# Designing a nanobody against a helix-turn-helix protein from Enterobacterales

The surface this nanobody covers is mostly helical: leucines from two helices form a small hydrophobic patch, edged by asparagines, acidic side chains and exposed backbone. It belongs to a DNA-binding helix-turn-helix protein from Enterobacterales, and the sequence here may be just one domain of that protein. All structures and binding outcomes below come from computation, not from measurement.

Target sequence: MWISHLLTLCKIIIKEGIMIPKRLKYARISNGYTQEQLAELVGIQGANSSSRLSSYEVGRTEPPFSLVVKIANLLDYPEYYFYTIDDDLASDLLEMHRNRTNPTKNKFYSSVIEEKKLSKKVDEAKRLAIEIIDCLNK

Starting nanobody (VHH): QVQLQESGGGLVQAGGSLRLSCAVSGIAVSDAQMYWYRQAPGKQRELVAIINRGGIPFYADSAKGRFTISRDNTKNTVYLQMDNLKPEDTAVYYCNAKYQGQRYWGQGTQVTVSS

Folding the sequences together gives this model.
Amino acid sequence: MWISHLLTLCKIIIKEGIMIPKRLKYARISNGYTQEQLAELVGIQGANSSSRLSSYEVGRTEPPFSLVVKIANLLDYPEYYFYTIDDDLASDLLEMHRNRTNPTKNKFYSSVIEEKKLSKKVDEAKRLAIEIIDCLNK
Amino acid sequence: QVQLQESGGGLVQAGGSLRLSCAVSGIAVSDAQMYWYRQAPGKQRELVAIINRGGIPFYADSAKGRFTISRDNTKNTVYLQMDNLKPEDTAVYYCNAKYQGQRYWGQGTQVTVSS
């Protein structure tokens, strides 16, 4: 249910199709790129490429989604971060993304993995206990 | 401990090719964003290519169409295939890993392109 509600919210945000300009600016600066460097790396062509990126960062124009995906991949950001209005949610989503491959820091995945391991141990213990009881009763 | 070791540099004539290797230990290369930088004498260090954790490459304009970054997860190694080399490509080439907010550098390998 919670995952279903999150997926529904993501579809609504993507359907609106309005990138949040401060997300792009924050992500670029946090990774130490100038507007010119970012434009070069993601393939924004032409003599005014840094001006086009500046226009996206102030919200004057809307970048194509394919470009936002390239930027997200370059910066190691989730693409949905750039479409998340709520600052606290955006920060949480970014942290989840950064920790997704580190099971000790990703408490969601660590908890699921540990629960599955415990469940398997409990099931084996139950099976062994039944075998002992059956042996004693004949 | 994360360690990077570049190899494959050398002297080559203009129009030639070289493949640089960056052997990585201490982390899996698929968990890091991997970079190639270069620094020519008297110039600032410049970015050449990136391969992200998902294996997607990005190139500086100086490298586009001539250089190819790639990764072999089983050998834990990153490569830079350099084709159609020019004297302007002469530099020390550095491998760099960004892992969990930290950057790790190799010692560099010299590439010299004669005219």
């Amino acid at each position: 249910m919670w995952i279903s509600h999150l997926l529904t919210l993501c579809k609504i945000i993507i359907k609106e199709g309005i990138m949040i300009p401060k997300r792009l600016k924050y992500a670029r600066i946090s990774n130490g790129y100038t507007q010119e460097q970012l434009a070069e790396l993601v393939g924004i062509q032409g003599a005014n490429s840094s001006s086009r990126l500046s226009s996206y960062e102030v919200g004057r124009t809307e970048p194509p989604f394919s470009l936002v995906v390239k930027i997200a991949n370059l910066l190691d950001y989730p693409e949905y971060y750039f479409y998340t209005i709520d600052d606290d949610l955006a920060s949480d989503l970014l942290e989840m993304h950064r920790n997704r491959t580190n099971p000790t820091k990703n408490k969601f995945y660590s908890s699921v993995i540990e629960e599955k391991k415990l469940s398997k141990k409990v099931d084996e213990a139950k099976r062994l206990a039944i075998e002992i009881i059956d042996c004693l009763n004949k | 401990q994360v360690q990077l070791q570049e190899s494959g540099g050398g002297l080559v004539q203009a129009g030639g090719s070289l493949r640089l290797s960056c052997a990585v230990s201490g982390i899996a290369v698929s968990d890091a964003q991997m970079y190639w930088y270069r620094q020519a004498p008297g110039k600032q260090r410049e970015l050449v290519a990136i391969i992200n954790r998902g294996g997607i490459p990005f190139y500086a304009d100086s490298a586009k169409g001539r250089f190819t970054i790639s990764r072999d997860n089983t050998k834990n190694t990153v490569y830079l295939q350099m084709d159609n080399l020019k004297p302007e490509d002469t530099a020390v080439y550095y491998c760099n890993a960004k892992y969990q907010g930290q950057r790790y550098w190799g010692q560099g390998t010299q590439v010299t392109v004669s005219s």

Residues are numbered sequentially along each chain, not by an antibody scheme. In the starting model, the binder's Leu47 and Ile50 rest on target Leu41, and its Phe58 lies against target Asn73 and Leu74. Binder Gln33 and Asn52 hydrogen-bond to the target backbone at Leu74 and Asn73, respectively, while binder Arg53 forms a salt bridge with target Asp76. The framework's Asp61 and Lys64 meet target Glu40, and Lys98 in CDR3 hydrogen-bonds to target Asn31.

Every swap is in the binder. Each variant is built on and compared with the baseline, the best design up to that point.

Variant 1. Tyr99Phe, in CDR3, is predicted to leave binding about the same. Neither the tyrosine nor the phenylalanine keeps a lasting contact with the target, so the hydroxyl that the swap removes appears to have no job at the interface. The starting design remains the baseline.

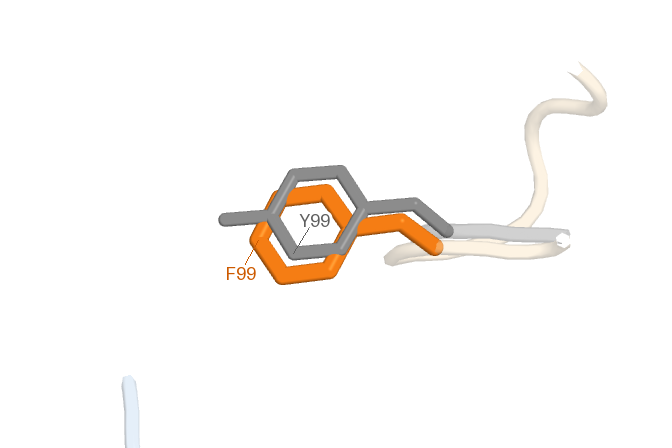
Tyr99Phe is shown with the old side chain in gray and the new one in orange; target residues, blue in these close-ups, are too distant to appear here. Dashes in these pictures mark polar contacts in a single prediction; a bond that most other predictions lack is treated as absent in the text.

Variant 2. Gln33Tyr, in CDR1, is expected to enhance affinity. The glutamine makes a hydrogen bond to the backbone of target Leu74. The tyrosine instead bonds to the backbone at target Asn73 and Asp76 and also packs against both residues. This probably suits the end of a helix, where backbone groups lie open: the hydroxyl supplies a polar partner, and the ring adds a broad face for packing. Tyr33 joins the baseline.

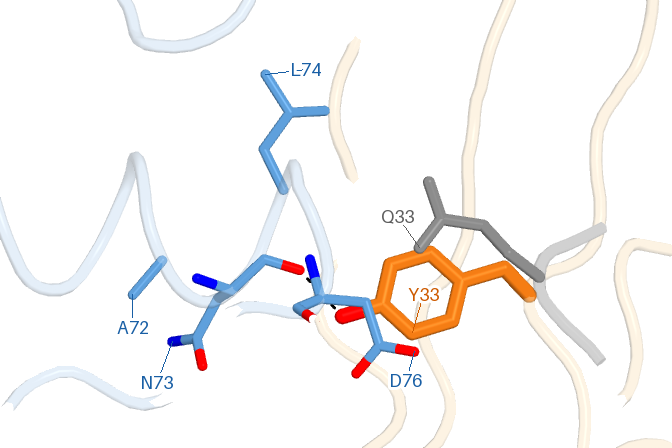
Gln33Tyr is shown beside target Ala72, Asn73, Leu74 and Asp76.

Variant 3. Tyr33Gln together with Gln100Glu has a roughly neutral predicted effect. Position 33 returns to its original bond with the backbone of target Leu74 and gives up the ring's packing. In CDR3, Gln100 only grazes target Thr101, whereas Glu100 hydrogen-bonds to target Asn102. Since glutamine at 33 is the less favored residue in variant 2, the glutamate may be making up the difference, though it is not tested alone. Neither swap is kept.

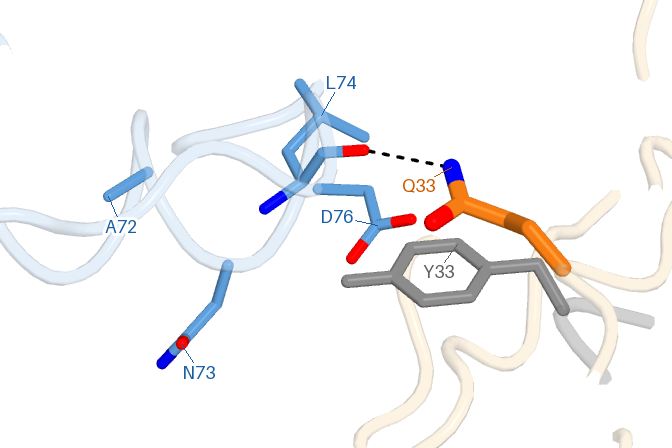
Tyr33Gln is shown with target Ala72, Asn73, Leu74 and Asp76.

Variant 4. With Tyr33Ile, the nanobody is predicted to bind much worse. The tyrosine's backbone hydrogen bonds and packing at target Asn73 and Asp76 give way to a model in which the binder cannot be placed reliably. Isoleucine is shorter, branches close to the main chain and has no polar tip, so it likely cannot serve the exposed backbone that both tyrosine and glutamine reach. The baseline keeps Tyr33.

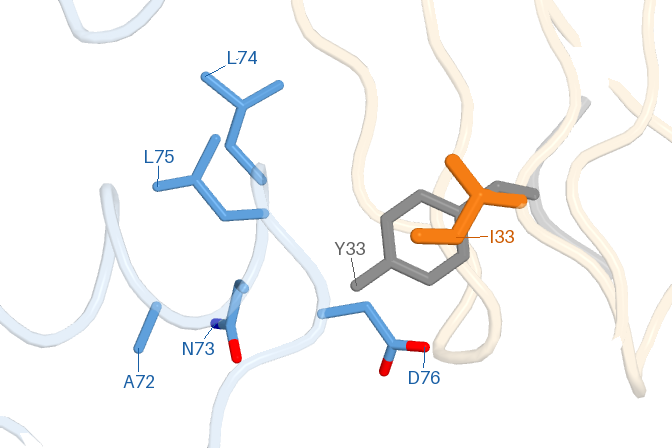
Tyr33Ile is shown next to target residues Ala72 through Asp76.

Variant 5. Phe58Leu and Tyr59Asp, both in CDR2, are expected to reduce affinity sharply. In the baseline, Phe58 packs against target Asn73 and Leu74, while Tyr59 only brushes target Glu40 and Leu41. The variant has no dependable binding arrangement, so its contacts are unknown. Leucine offers less surface than the ring, and aspartate puts a negative charge near target Glu40; either or both could be responsible. The pair is dropped.

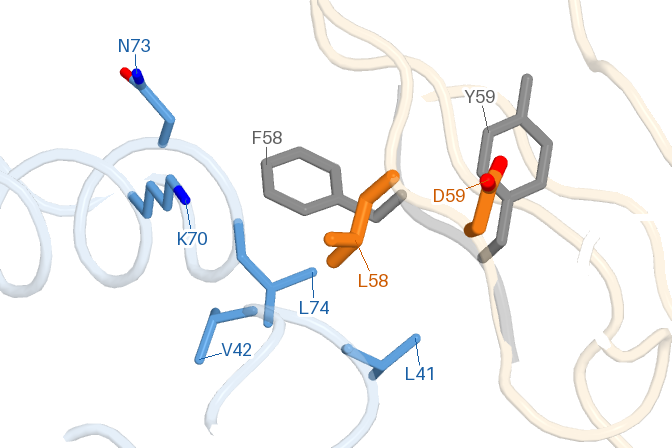
Phe58Leu and Tyr59Asp are laid onto the earlier design's pose, near target Leu41, Val42, Lys70, Asn73 and Leu74.

Variant 6. Phe58Val is predicted to destabilize the complex severely. The ring that lies against target Asn73 and Leu74 is gone, and the model no longer settles on a position for the binder. This time the loss belongs to position 58 alone. Valine is still hydrophobic, which suggests that the site also demands a particular reach and shape. Phe58 stays.

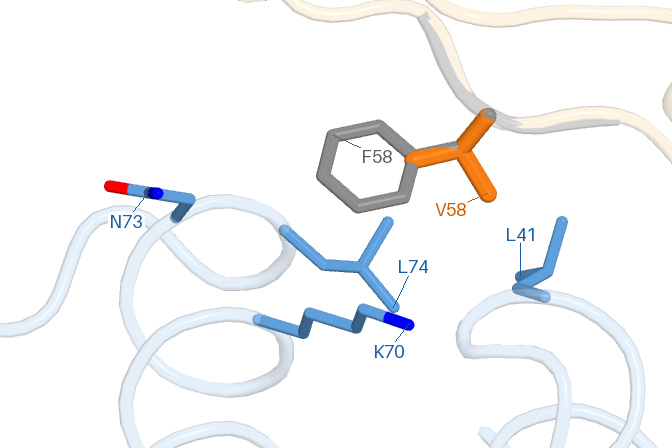
Phe58Val is laid onto the earlier design's pose, with target Leu41, Lys70, Asn73 and Leu74.

Variant 7. For Asn52Glu, in CDR2, the predicted effect is strongly negative. Asn52 touches target Asn73 only lightly in this baseline, although it bonds to that residue's backbone in the starting model. With glutamate, no trustworthy complex emerges. So light a contact does not explain so large a loss, but the space may be tight, and a longer, charged side chain could not donate a hydrogen bond to a backbone carbonyl as asparagine can. The swap is not kept.

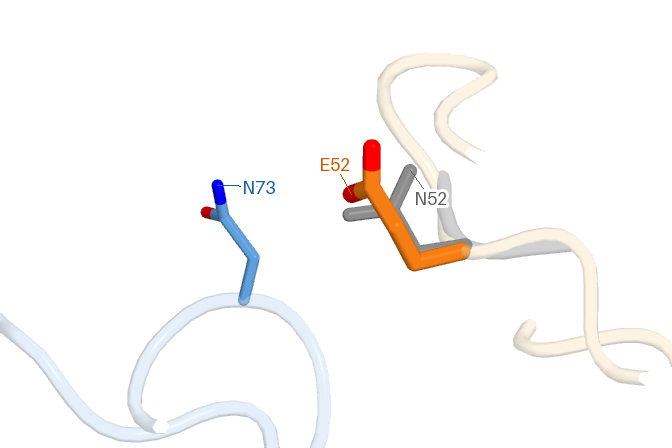
Asn52Glu is laid onto the earlier design's pose, beside target Asn73.

Variant 8. Tyr99Phe combined with Gln100Asp is expected to help binding. Position 99 again has no stable contact before or after. Position 100 trades a glancing contact with target Thr101 for equally light ones with target Asn102 and Lys105. These contacts say little, but a carboxylate near a lysine is a plausible electrostatic benefit. Tyr99Phe alone is neutral in the starting design, which makes Asp100 the likelier contributor, although it is never tried by itself. Both swaps enter the baseline.

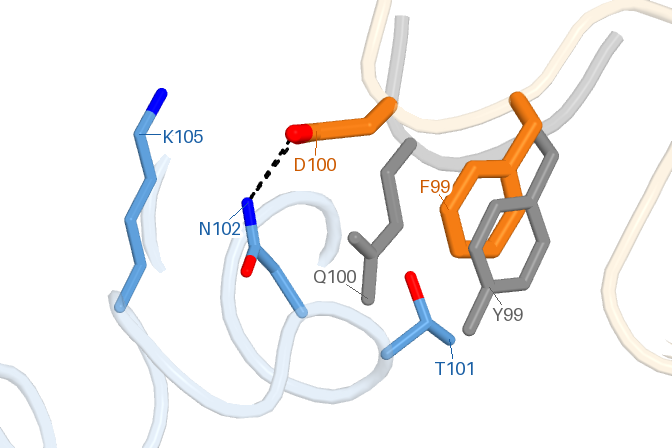
Gln100Asp and Tyr99Phe are shown with target Thr101, Asn102 and Lys105.

Variant 9. Asn52Phe with Tyr59Ile is predicted to bind far worse. In the current baseline, Asn52 hydrogen-bonds to the backbone of target Asn73, and Tyr59 remains at the fringe of target Glu40 and Leu41. The variant's placement is too uncertain to read contacts from. Phenylalanine cannot make the asparagine's bond and needs more room, which fits the idea from variant 7 that this spot wants a small polar residue. Ile59 may share the blame, and both swaps are discarded.

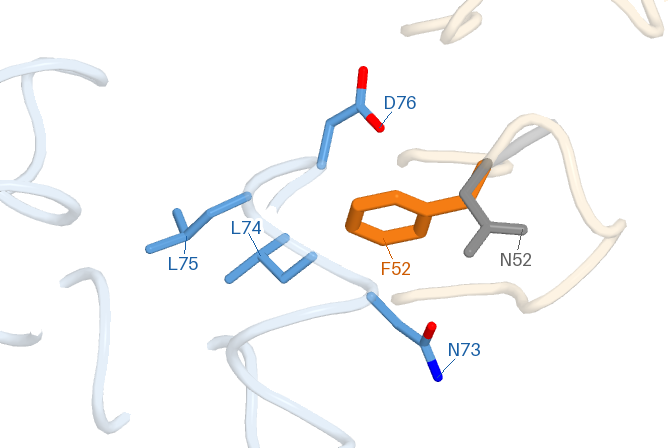
Asn52Phe is laid onto the earlier design's pose, near target Asn73, Leu74, Leu75 and Asp76.

Variant 10. Arg53Ser and Tyr59Lys, both in CDR2, are expected to hurt binding badly. Arg53 forms a salt bridge with target Asp76, despite sitting close to the like charge of target Arg100. Serine has neither the length nor the charge to keep that bridge, and the variant yields no credible docked arrangement. Losing the bridge is a reasonable explanation, but it cannot be separated from replacing Tyr59, slight as that residue's contacts with target Glu40 and Leu41 are. The baseline is unchanged.

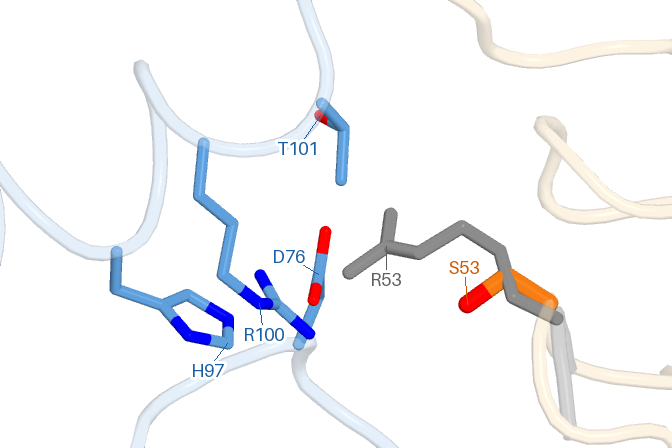
Arg53Ser is laid onto the earlier design's pose, with target Asp76, His97, Arg100 and Thr101.

Variant 11. Phe58Ile plus Tyr59Thr has a large negative predicted effect. Here the baseline's Phe58 spans target Leu41, Asn73 and Leu74, linking the two helices, while Tyr59 just skims target Glu40 and Leu41. After the swaps, the binder has no well-defined position. As with leucine and valine, an aliphatic side chain probably cannot cover what the flat ring covers, though Thr59 may also contribute. Neither is carried forward.

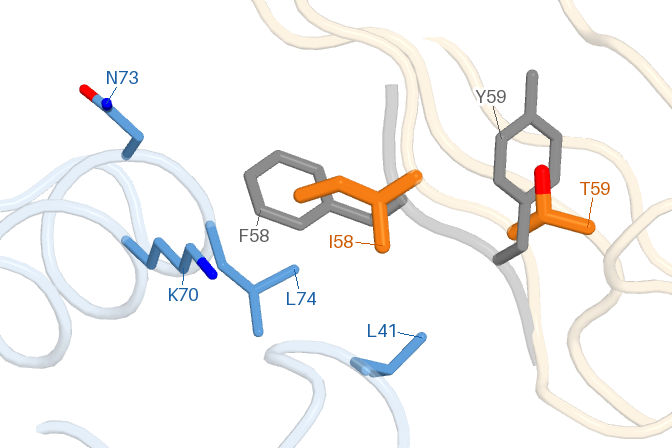
Phe58Ile and Tyr59Thr are laid onto the earlier design's pose, near target Leu41, Lys70, Asn73 and Leu74.

Variant 12. Tyr33Asn is expected to reduce affinity greatly. The tyrosine's packing and backbone bonds at target Asn73 and Asp76 are lost along with any reliable model of the complex. Asparagine carries the same amide as the tolerated glutamine but is one carbon shorter. Polarity alone therefore seems insufficient, and the polar group probably has to extend far enough to meet the target backbone. Tyr33 is retained.

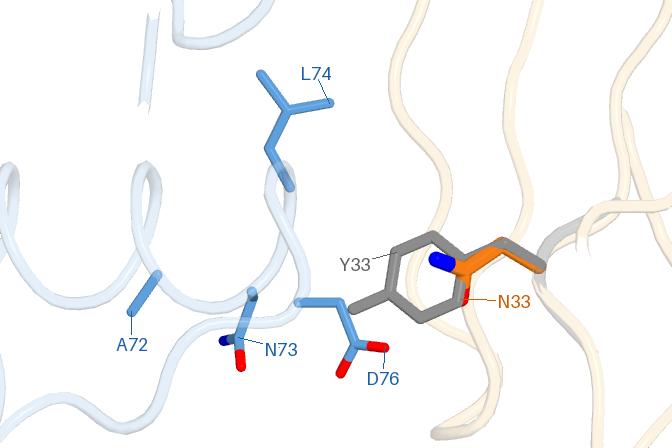
Tyr33Asn is laid onto the earlier design's pose, beside target Ala72, Asn73, Leu74 and Asp76.

Variant 13. Tyr33Met with Arg53Leu is predicted to destabilize the complex markedly. Met33 still packs against target Asp76, but it loses the tyrosine's backbone hydrogen bonds and its packing on target Asn73. Leu53 makes only faint contact with target Asp76 and Arg100, with no salt bridge. Binder Lys98 gains a hydrogen bond to target Asn31, evidently too little to compensate. Both swaps remove polar interactions around target Asp76, so the loss cannot be assigned to just one, and both are set aside.

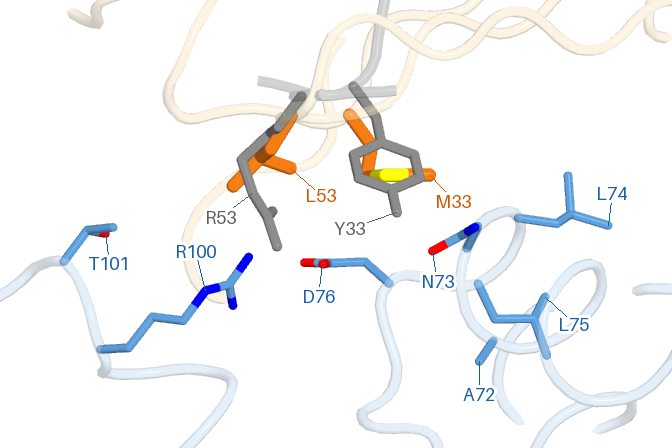
Tyr33Met and Arg53Leu are shown with target Ala72 through Asp76, Arg100 and Thr101.

Variant 14. Asp31Trp, in CDR1, is expected to enhance affinity substantially. The aspartate has no persistent contact with the target, whereas the tryptophan packs against target Pro103. Proline rings often stack well on aromatic faces, and the large indole can bridge a gap that aspartate cannot. Nearby contacts grow too: binder Tyr33 now packs on target Leu74, and binder Arg53 both packs against and hydrogen-bonds to target Thr101. The new contact may thus seat the neighboring loops more snugly. Trp31 becomes part of the baseline.

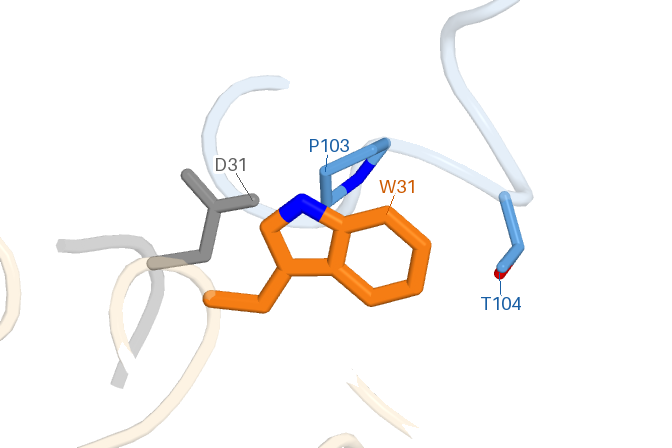
Asp31Trp is shown with target Pro103 and Thr104.

Variant 15. With Phe58Trp, the design is predicted to bind much worse. Phenylalanine packs against target Leu41, Asn73 and Leu74, but the tryptophan variant cannot be positioned with any certainty. The indole may be too bulky for this space. Taken with the smaller residues tried here, the result suggests a site that closely fits a single six-membered ring. The baseline keeps Phe58.

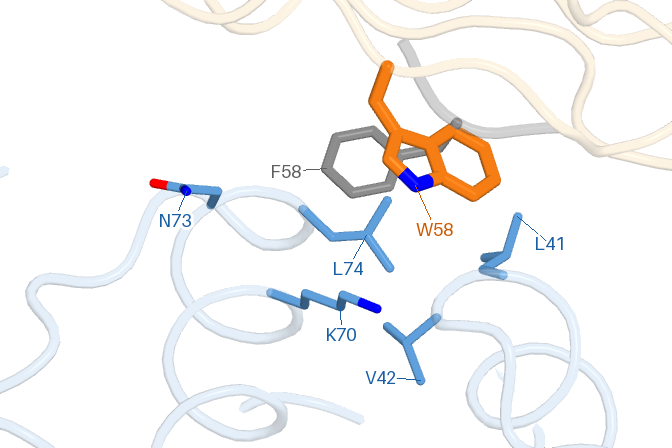
Phe58Trp is laid onto the earlier design's pose, with target Leu41, Val42, Lys70, Asn73 and Leu74.

The best design overall is variant 14, which carries Asp31Trp, Gln33Tyr, Tyr99Phe and Gln100Asp. It is predicted to bind far better than the starting nanobody, and its interface is modelled with confidence. In that model, Tyr33 hydrogen-bonds to the backbone of target Asn73 and packs on target Asn73, Leu74 and Asp76. CDR3 is also more engaged than when its swaps first appear: Phe99 packs against target Asn102, while Asp100 hydrogen-bonds to that residue and forms a salt bridge with target Lys105.

Final nanobody: QVQLQESGGGLVQAGGSLRLSCAVSGIAVSWAYMYWYRQAPGKQRELVAIINRGGIPFYADSAKGRFTISRDNTKNTVYLQMDNLKPEDTAVYYCNAKFDGQRYWGQGTQVTVSS

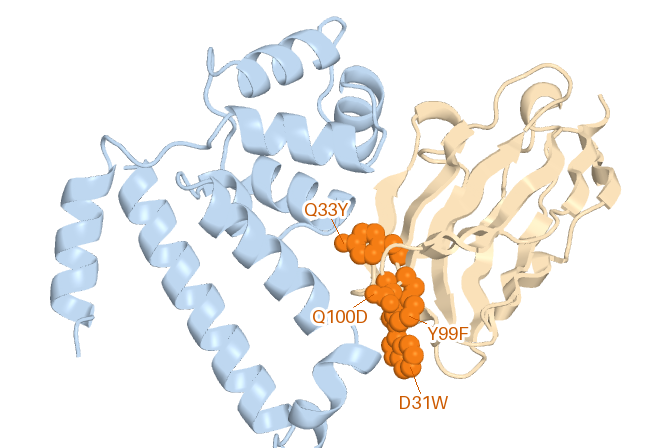
The whole final complex is shown with the target in pale blue, the binder in pale orange and the side chains that differ from the start as orange spheres.

For this target, the predictions favor a binder that covers the target's Leu41 and Leu74 patch, satisfies its backbone around Asn73, and extends to its Thr101 through Lys105 stretch. Three aromatic binder residues carry much of this: a phenylalanine at 58 between the helices, a tyrosine at 33 with both reach and a hydrogen-bonding tip, and a tryptophan at 31 against target Pro103. Around them, the models favor a small amide at 52 and, on evidence from paired swaps only, an arginine at 53 facing target Asp76 and an acidic residue at 100 near target Asn102 and Lys105. Binder Leu47 and Ile50 on target Leu41, and binder Asp61 and Lys64 at target Glu40, persist from the start but are untested.

The predictions argue against smaller aliphatic residues or tryptophan at 58, short or nonpolar residues at 33, and long acidic or bulky ones at 52. Tyr59 is best left alone for now: every variant that changes it is predicted to bind far worse, but each also alters another interface residue, so its own role is unresolved.